# A minibinder for a bacterial YbhB/YbcL protein

The target is a bacterial Raf kinase inhibitor-like protein of the YbhB/YbcL family.

Target sequence: MFTKKALACLLVAGGLSLSAQAMTLSSPSVDNGKSLQNVQIFNGWGCTGQNKSPALTWSDVPAGTKSFAVTMYDPDAPTGSGWWHWMMIDIPASVHSLAQNVGEKESRDLPKGAIQLRNDFGYNGFGGACPPPGAKPHNYQITVYALNVAKLDIPAHASPAYAGYFILQHKIGEARLTAPTNMR

The site consists mostly of loops, and the 72-residue minibinder meets it with its second and third helices.

Starting binder sequence: DPALDQYLINQTEFLIGKLQEVGDKQSRILIGDLEPYLAKLYRGEMTEDDTFFVQGLIAYVKMHLQVVAENQ

Backbone model:
């Protein structure tokens, strides 16, 4: 049977943990739970979007963060491995935002030391959403991962799904926007 | 790589045939996206970048055909 003093000690310990906050992510062009706008839609394969990566800002970064990864992933693409639209890694721990279209192919505006991995369109950079016409909405996930290493040692020809494995092995925090999007 | 090119020829020809059977607007657009790569494949003119991109396009065409079949 706990004494009243032991219960008071547990309450003090609980109080010390109340200041922890989850990492947050926002974008001026992506609202969580709402459809992607034309700016983040692919330009090709029947889609007529601008194919620009979203501007992103994140905060409440976990202690021990040494880098970030940013992804856009469609888990609803019926490929057995979804569709990886965008993967940027080795973002310095001092960087907490990305400008719109920083994810373009051959970008000169990447954060220092950051690289872009091959997406499922077959190139290094951002490929916008292009759910097939008549499909149910796909839940496009834009995620920032806080990582406990400064650099990921990903093999040069890793598939996007395999690159995702390396990100998850080093994750210590994440924040996500989900954008259910269809093309009628 | 001649073996990969022959595989891509076979896949692209098959998918164009399926898209023609469907015949909707999206299928006609996707035929138009595939045909330049099929022409490059026949001439042996594929670059490495072309090869990565057309494999992504083939996957997308298969997703379109799956949606069509599910909505029948």
């Amino acid at each position: 049977m706990f004494t009243k003093k032991a219960l008071a000690c547990l309450l003090v310990a609980g109080g010390l943990s109340l200041s922890a906050q989850a990492m947050t992510l926002s974008s001026p062009s992506v609202d969580n739970g709402k459809s992607l706008q034309n700016v983040q839609i692919f330009n090709g394969w029947g889609c007529t979007g601008q194919n620009k990566s979203p501007a992103l800002t994140w905060s409440d970064v976990p202690a021990g963060t040494k880098s970030f990864a940013v992804t856009m992933y469609d888990p609803d693409a019926p490929t057995g491995s979804g569709w990886w639209h965008w993967m940027m890694i080795d973002i310095p721990a001092s960087v907490h935002s990305l400008a719109q279209n920083v994810g373009e192919k051959e970008s000169r505006d990447l954060p220092k030391g950051a690289i872009q991995l091959r997406n499922d369109f077959g190139y290094n950079g951002f490929g916008g959403a292009c759910p097939p016409p008549g499909a149910k909405p796909h839940n496009y996930q834009i995620t920032v991962y806080a990582l406990n290493v400064a650099k990921l040692d990903i093999p040069a020809h890793a598939s996007p799904a395999y690159a995702g494995y390396f990100i998850l092995q080093h994750k210590i925090g994440e924040a996500r926007l989900t954008a259910p999007t269809n093309m009628r | 790589d001649p073996a990969l090119d022959q595989y891509l020829i076979n896949q692209t020809e098959f998918l164009i045939g399926k898209l023609q059977e469907v015949g909707d607007k999206q299928s006609r657009i996707l035929i138009g996206d595939l045909e330049p790569y099929l022409a490059k494949l026949y001439r042996g003119e594929m670059t490495e970048d072309d090869t990565f991109f057309v494999q992504g396009l083939i996957a997308y065409v298969k997703m379109h055909l799956q949606v069509v079949a599910e909505n029948q």

On the target, the site includes W45 and G46, A77 to T79, R118 to Y123 and the proline-rich stretch from C130 to A135, all in loops, along with W83 on a strand. All structures and binding effects here are computed rather than measured, and may be mistaken. Each variant makes one replacement in the reference, the best design so far, and is compared with it.

## Around target W45 and its neighboring loops

Problem: Is it correct to say that the L57→V variant is predicted to outperform the starting design in binding the target?

Solution: Incorrect; it is predicted to underperform by a wide margin. Binder L57, on helix 3, rests against target W45, and with valine the binder cannot be placed reliably. Valine branches right next to the backbone, which may suit this helical position poorly.

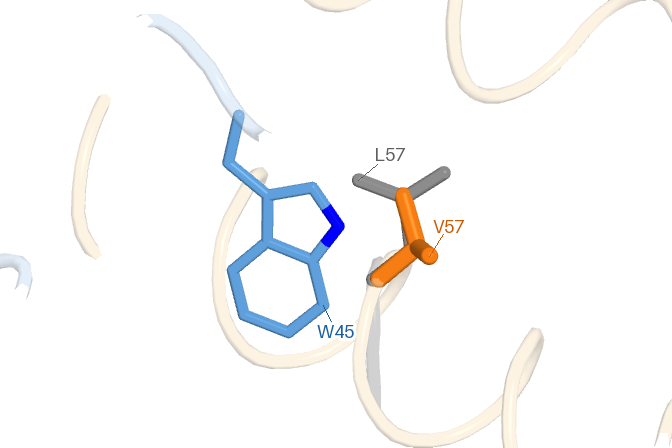
Binder L57→V beside target W45, with the old side chain gray, the new one orange and the target blue. These views use one predicted model apiece and draw its polar contacts as dashes; the text follows the consensus of the predictions, so the two can differ.

Problem: Is the binder expected to bind the target better with Q26→V?

Solution: No, it is expected to bind far worse. On helix 2, binder Q26 hydrogen-bonds to the backbone of target W45 and touches target P133. The variant yields no dependable model of the complex, plausibly because a valine side chain cannot make that bond.

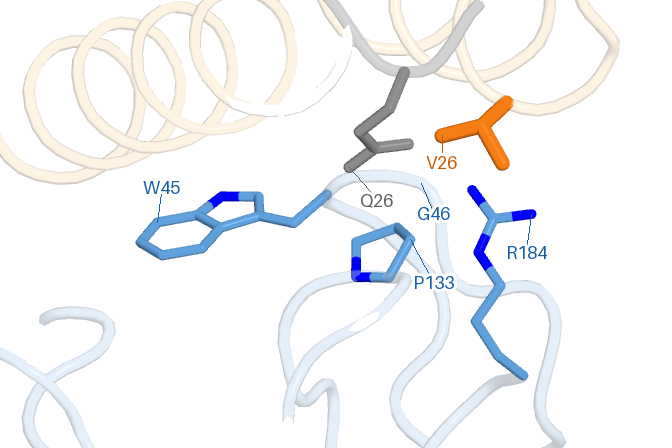
Binder Q26→V with target W45, G46 and P133.

Problem: Would F52→Y be considered an affinity-maturing change?

Solution: Yes, predicted affinity improves, and this variant becomes the reference. Either ring on helix 3 lies against target R118 and G122, so the contacts do not explain the gain. A polar group may simply be more comfortable beside the charged arginine.

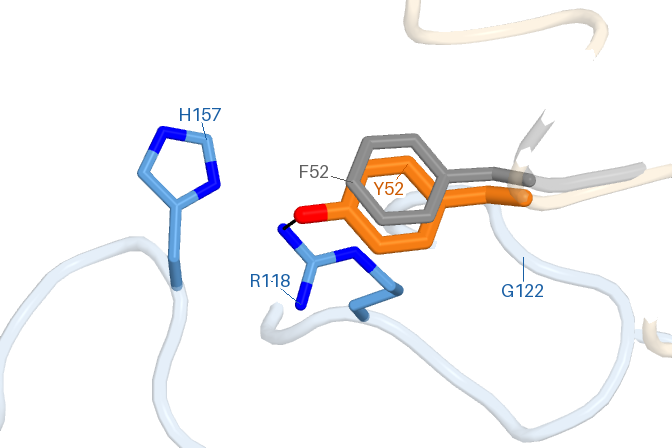
Binder F52→Y with target R118, G122 and H157.

Problem: Does the Q26→M variant bind the target less or more avidly than the reference?

Solution: Far less avidly, by prediction. Where binder Q26 meets target W45 and P133, methionine leaves no trustworthy bound arrangement. It has roughly glutamine's length but lacks the amide, which suggests that the hydrogen bond to the target backbone matters more than reach.

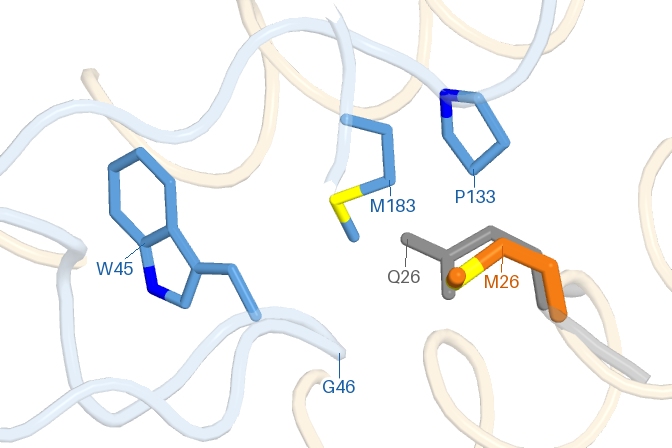
Binder Q26→M with target W45, G46 and P133.

Problem: Should the M63→I variant be considered a downgrade from the reference?

Solution: Yes, a large predicted downgrade. Binder M63, on helix 3, fits against target A77, P78 and W83. Isoleucine keeps P78 and picks up target P132, but loses A77 and W83.

Elsewhere, binder I29, A59 and V67 lose target G46, W83 and P132, respectively. Binder D33 gains a hydrogen bond to the target W45 backbone and binder F53 reaches target F42, without making up the difference. The shorter, branched side chain seems to change how the whole binder sits.

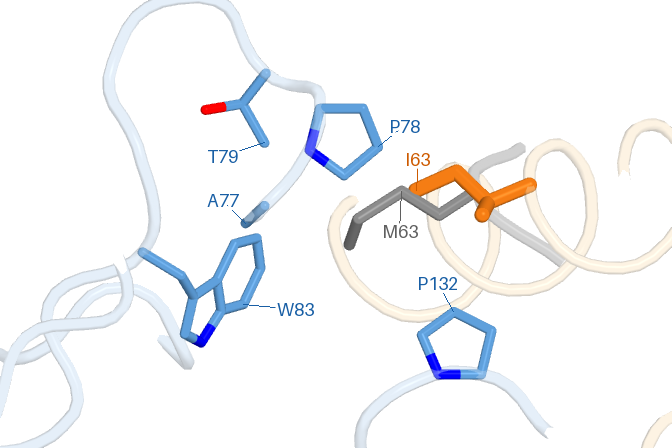
Binder M63→I with target A77, P78, W83 and P132.

Problem: Is it correct to say that the L57→I variant outperforms the reference?

Solution: Incorrect; its computed binding is far poorer. Isoleucine still touches target W45, but binder L30 and D33 lose that residue, and binder N71 loses its hydrogen bond to the target G134 backbone. Isoleucine and valine both branch at the β-carbon, pointing to shape as the likely difficulty.

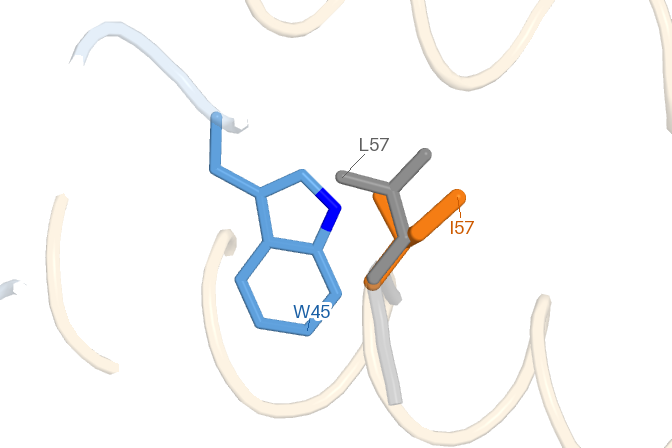
Binder L57→I beside target W45.

Problem: Does the binder bind the target better with F53→E?

Solution: Yes, it is predicted to bind better, and E53 joins Y52 in the reference. Binder F53, on helix 3, leans on target W45, whereas glutamate forms a salt bridge with target K105 and touches target G122. A long polar side chain may suit this neighborhood, though the variant does not separate charge from other effects.

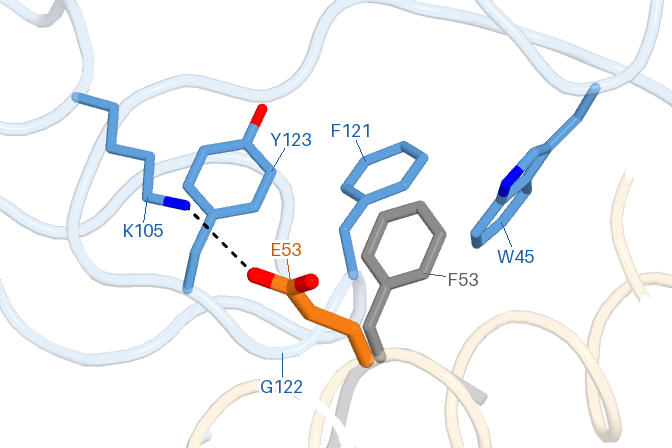
Binder F53→E with target W45, K105 and G122.

Problem: Would D33→E count as an affinity-maturing change?

Solution: No, modelled affinity stays about flat, and the reference keeps D33. Both acids on helix 2 contact target W45, and the longer glutamate adds a hydrogen bond to its backbone. That bond may only repay the cost of shedding water and fixing a flexible side chain.

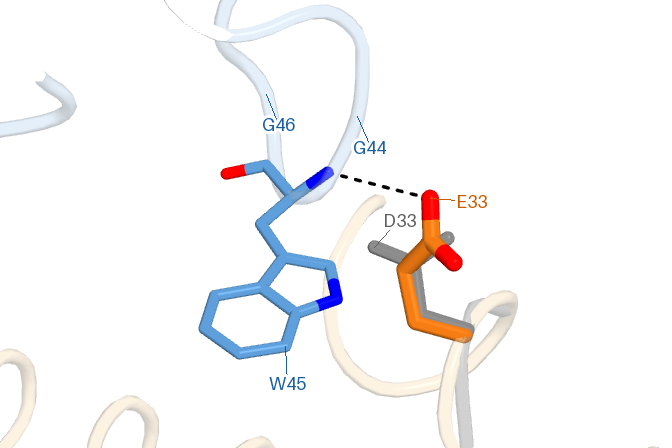
Binder D33→E with target G44, W45 and G46.

Problem: Can you tell whether the L57→A variant binds less or more avidly than the reference?

Solution: About equally avidly, in the prediction, so L57 stays. Alanine, like leucine, touches target W45. Bulk therefore appears dispensable here, supporting the idea that valine and isoleucine suffer from their β-branching. Leucine and alanine are both good helix formers.

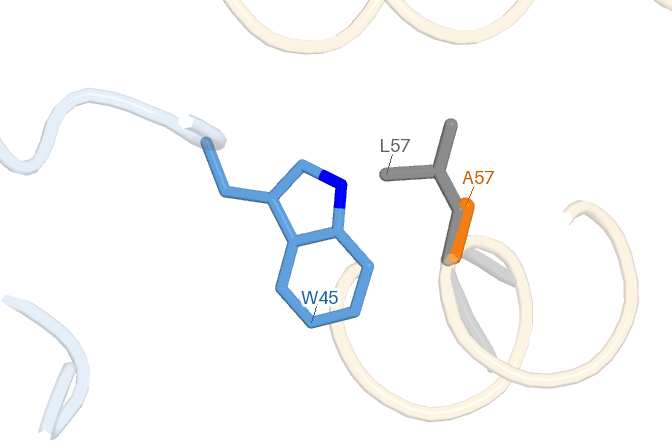
Binder L57→A beside target W45.

## The middle of helix 3

Problem: We would like to know whether the Y52→H variant is a downgrade from the reference.

Solution: No, it is computed to be essentially a lateral move, and Y52 remains. Histidine preserves the contacts with target R118 and G122. Like tyrosine, it offers a ring with polar character, consistent with a preference for polarity here.

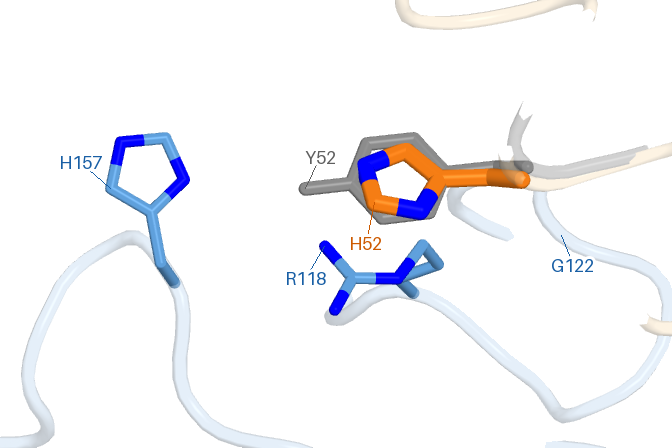
Binder Y52→H with target R118, G122 and H157.

Problem: Is it correct to say that the Y60→R variant outperforms the reference in binding?

Solution: Incorrect; it is expected to underperform. Binder Y60 nestles against target W45, C130 and P132 and hydrogen-bonds to the C130 backbone. Arginine retains W45 and P132 but leaves C130, bonding to the W45 backbone instead. The new bond apparently cannot stand in for tyrosine's hold on C130.

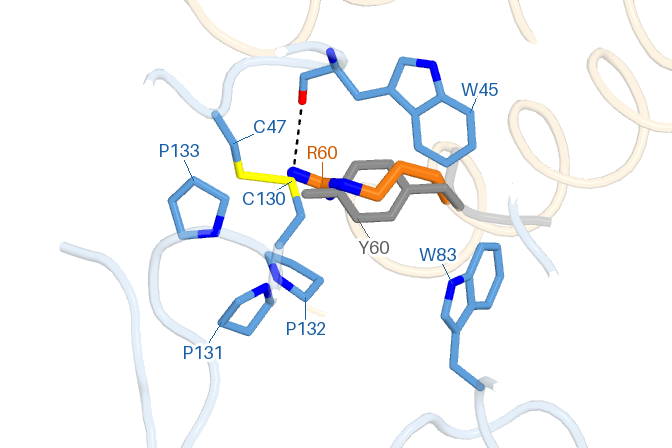
Binder Y60→R with target W45, C130 and P132.

Problem: Does the binder bind the target better with G56→V?

Solution: No, predicted binding is far worse. Binder G56 only grazes target W45, W83 and D120, while valine presses on both tryptophans. Binder Y52 gains target F121, but binder E53 loses its salt bridge to target K105 and its contact with G122, and binder A59 loses target W83. Glycine probably allows a close approach that valine obstructs.

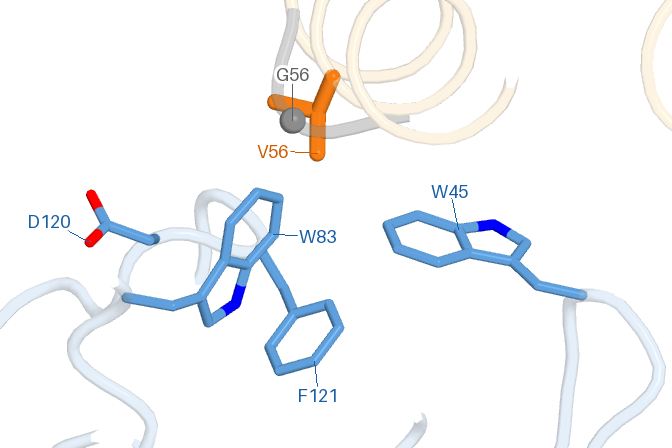
Binder G56→V with target W45, W83, D120 and F121.

Problem: Would E53→R be considered an affinity-maturing change?

Solution: No, computed affinity is about level, and E53 is retained. Arginine gives up the salt bridge and puts a positive charge near target K105, while keeping target G122 and adding Y123. The salt bridge thus seems inessential. The added contact may compensate, or what counts may be a long polar side chain that reaches G122.

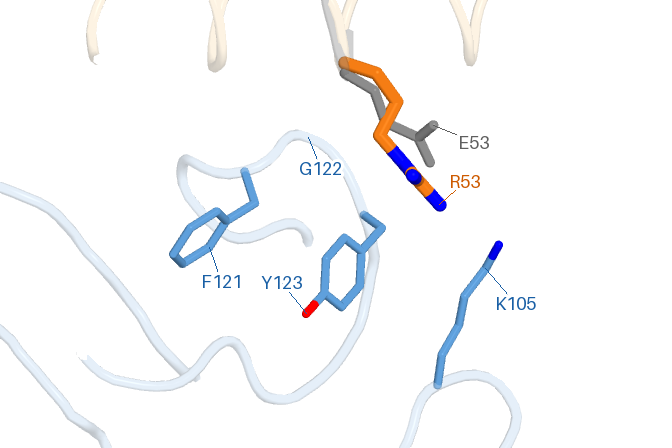
Binder E53→R with target K105, G122 and Y123.

## The W45 contacts and the binder's other surfaces

Problem: Does the L30→E variant bind less or more avidly than the reference?

Solution: About equally avidly, as modelled, so L30 stays. This helix 2 leucine touches target W45, whereas glutamate makes no lasting contact with the target. The leucine's contact appears to contribute little.

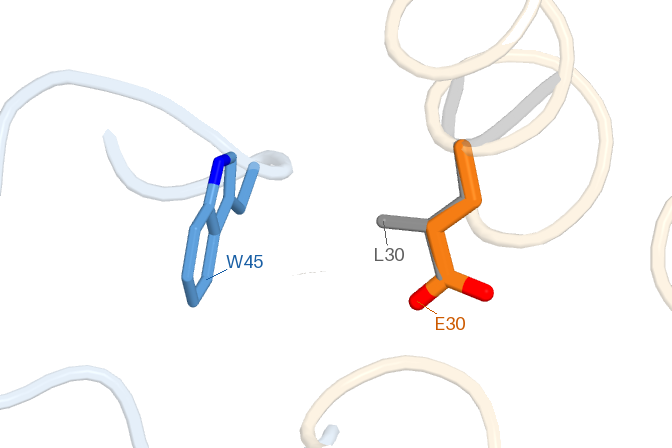
Binder L30→E beside target W45.

Problem: Should the Y60→F variant be considered a downgrade from the reference?

Solution: Yes, a predicted downgrade. Phenylalanine still meets target W45 and C130, but loses P132 and the hydrogen bond to the C130 backbone. Binder M63 gains a contact with target T79. Both replacements of binder Y60 lose the same bond and fare worse, suggesting that the hydroxyl's placement matters.

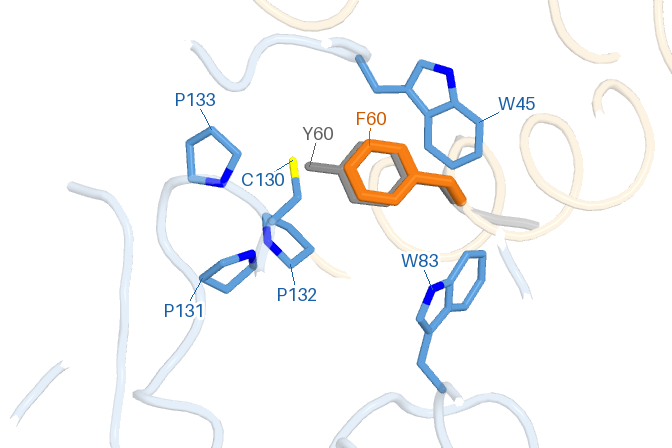
Binder Y60→F with target W45, C130 and P132.

Problem: Is it correct to say that the L30→N variant outperforms the reference?

Solution: Incorrect; predicted performance is on par, and the reference is unchanged. Asparagine trades leucine's packing against target W45 for a hydrogen bond to its backbone. Together with the glutamate variant, this marks binder position 30 as apparently tolerant.

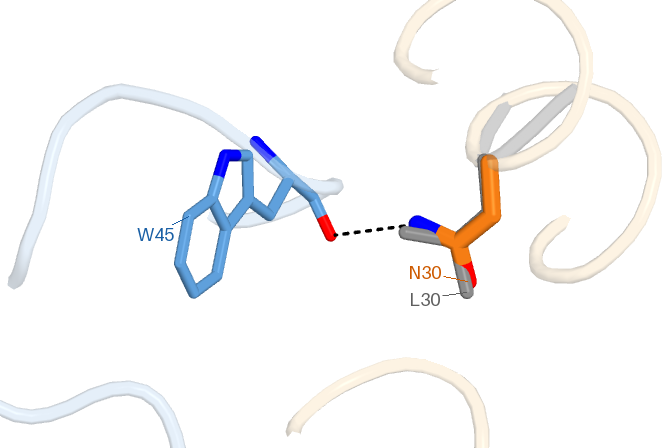
Binder L30→N beside target W45.

Problem: Does the binder bind the target better with Y52→E?

Solution: No, expected binding is about the same, so Y52 is kept. Glutamate maintains the contacts with target R118 and G122 and adds a salt bridge to R118. A ring seems unnecessary when another polar side chain covers the same patch.

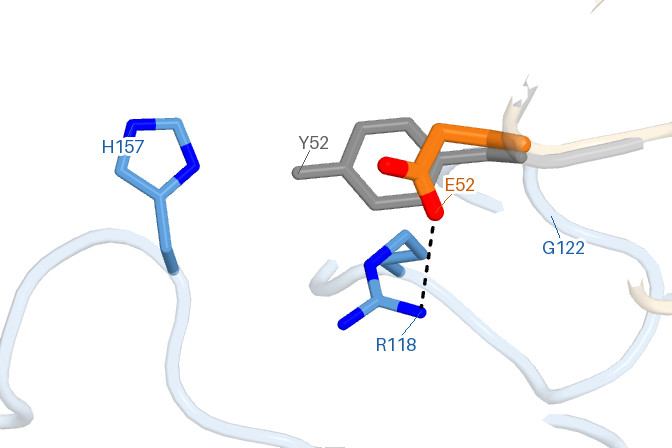
Binder Y52→E with target R118, G122 and H157.

Problem: Would I9→R count as an affinity-maturing change?

Solution: No, predicted affinity hardly moves, and I9 stays. This binder position lies on helix 1, where neither side chain makes persistent contact with the target, which probably explains the indifference.

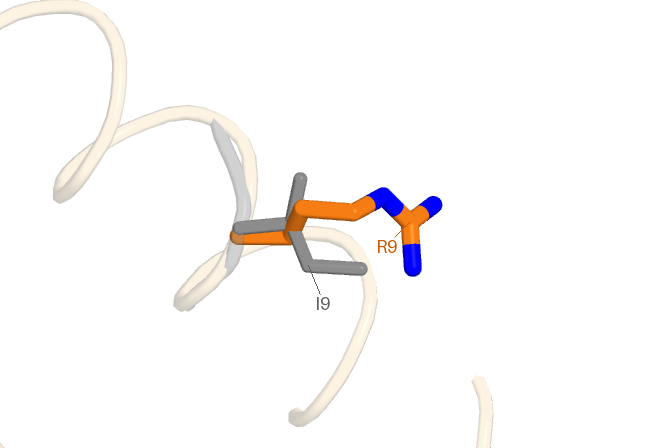
Binder I9→R, with no target residue near enough to be drawn.

## The whole interface

The best design carries F52→Y and F53→E. It is predicted to bind far better than the starting design, and its interface is modelled with confidence.

Final binder sequence: DPALDQYLINQTEFLIGKLQEVGDKQSRILIGDLEPYLAKLYRGEMTEDDTYEVQGLIAYVKMHLQVVAENQ

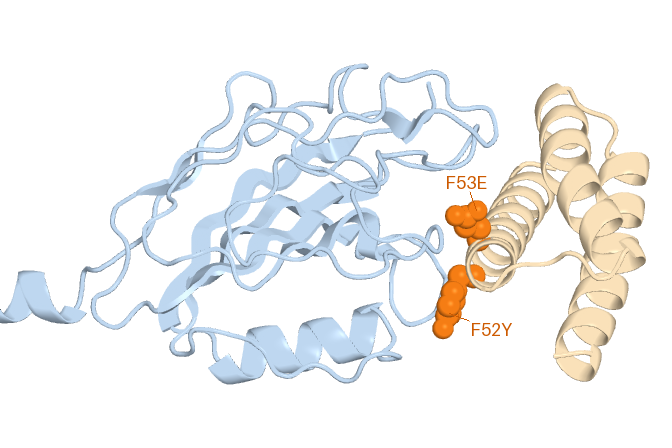
The final complex, with the target pale blue, the binder pale orange and the side chains from F52→Y and F53→E as orange spheres.

The predictions favor a binder that surrounds target W45 and hydrogen-bonds to particular loop backbones: binder Q26 to target W45, and binder Y60 to target C130. They also favor flexible methionine at binder position 63, reaching target A77, P78 and W83, and glycine at 56, leaving room for the two tryptophans. Binder I29, A59, Q66, V67 and N71 add further contacts, but their preferences are untested.

At binder positions 52 and 53, the predictions favor side chains with polar groups over phenylalanine. Tyrosine, histidine and glutamate do about equally well at 52, beside target R118 and G122, as do glutamate and arginine at 53. Binder position 57 accepts leucine or alanine, while 9, 30 and 33 tolerate the replacements tried.

The changes to avoid, by these predictions, are β-branched side chains at binder positions 56, 57 and 63, nonpolar replacements for Q26, and loss of the Y60 hydrogen bond. An extra hydrogen bond or salt bridge does not by itself ensure better predicted binding.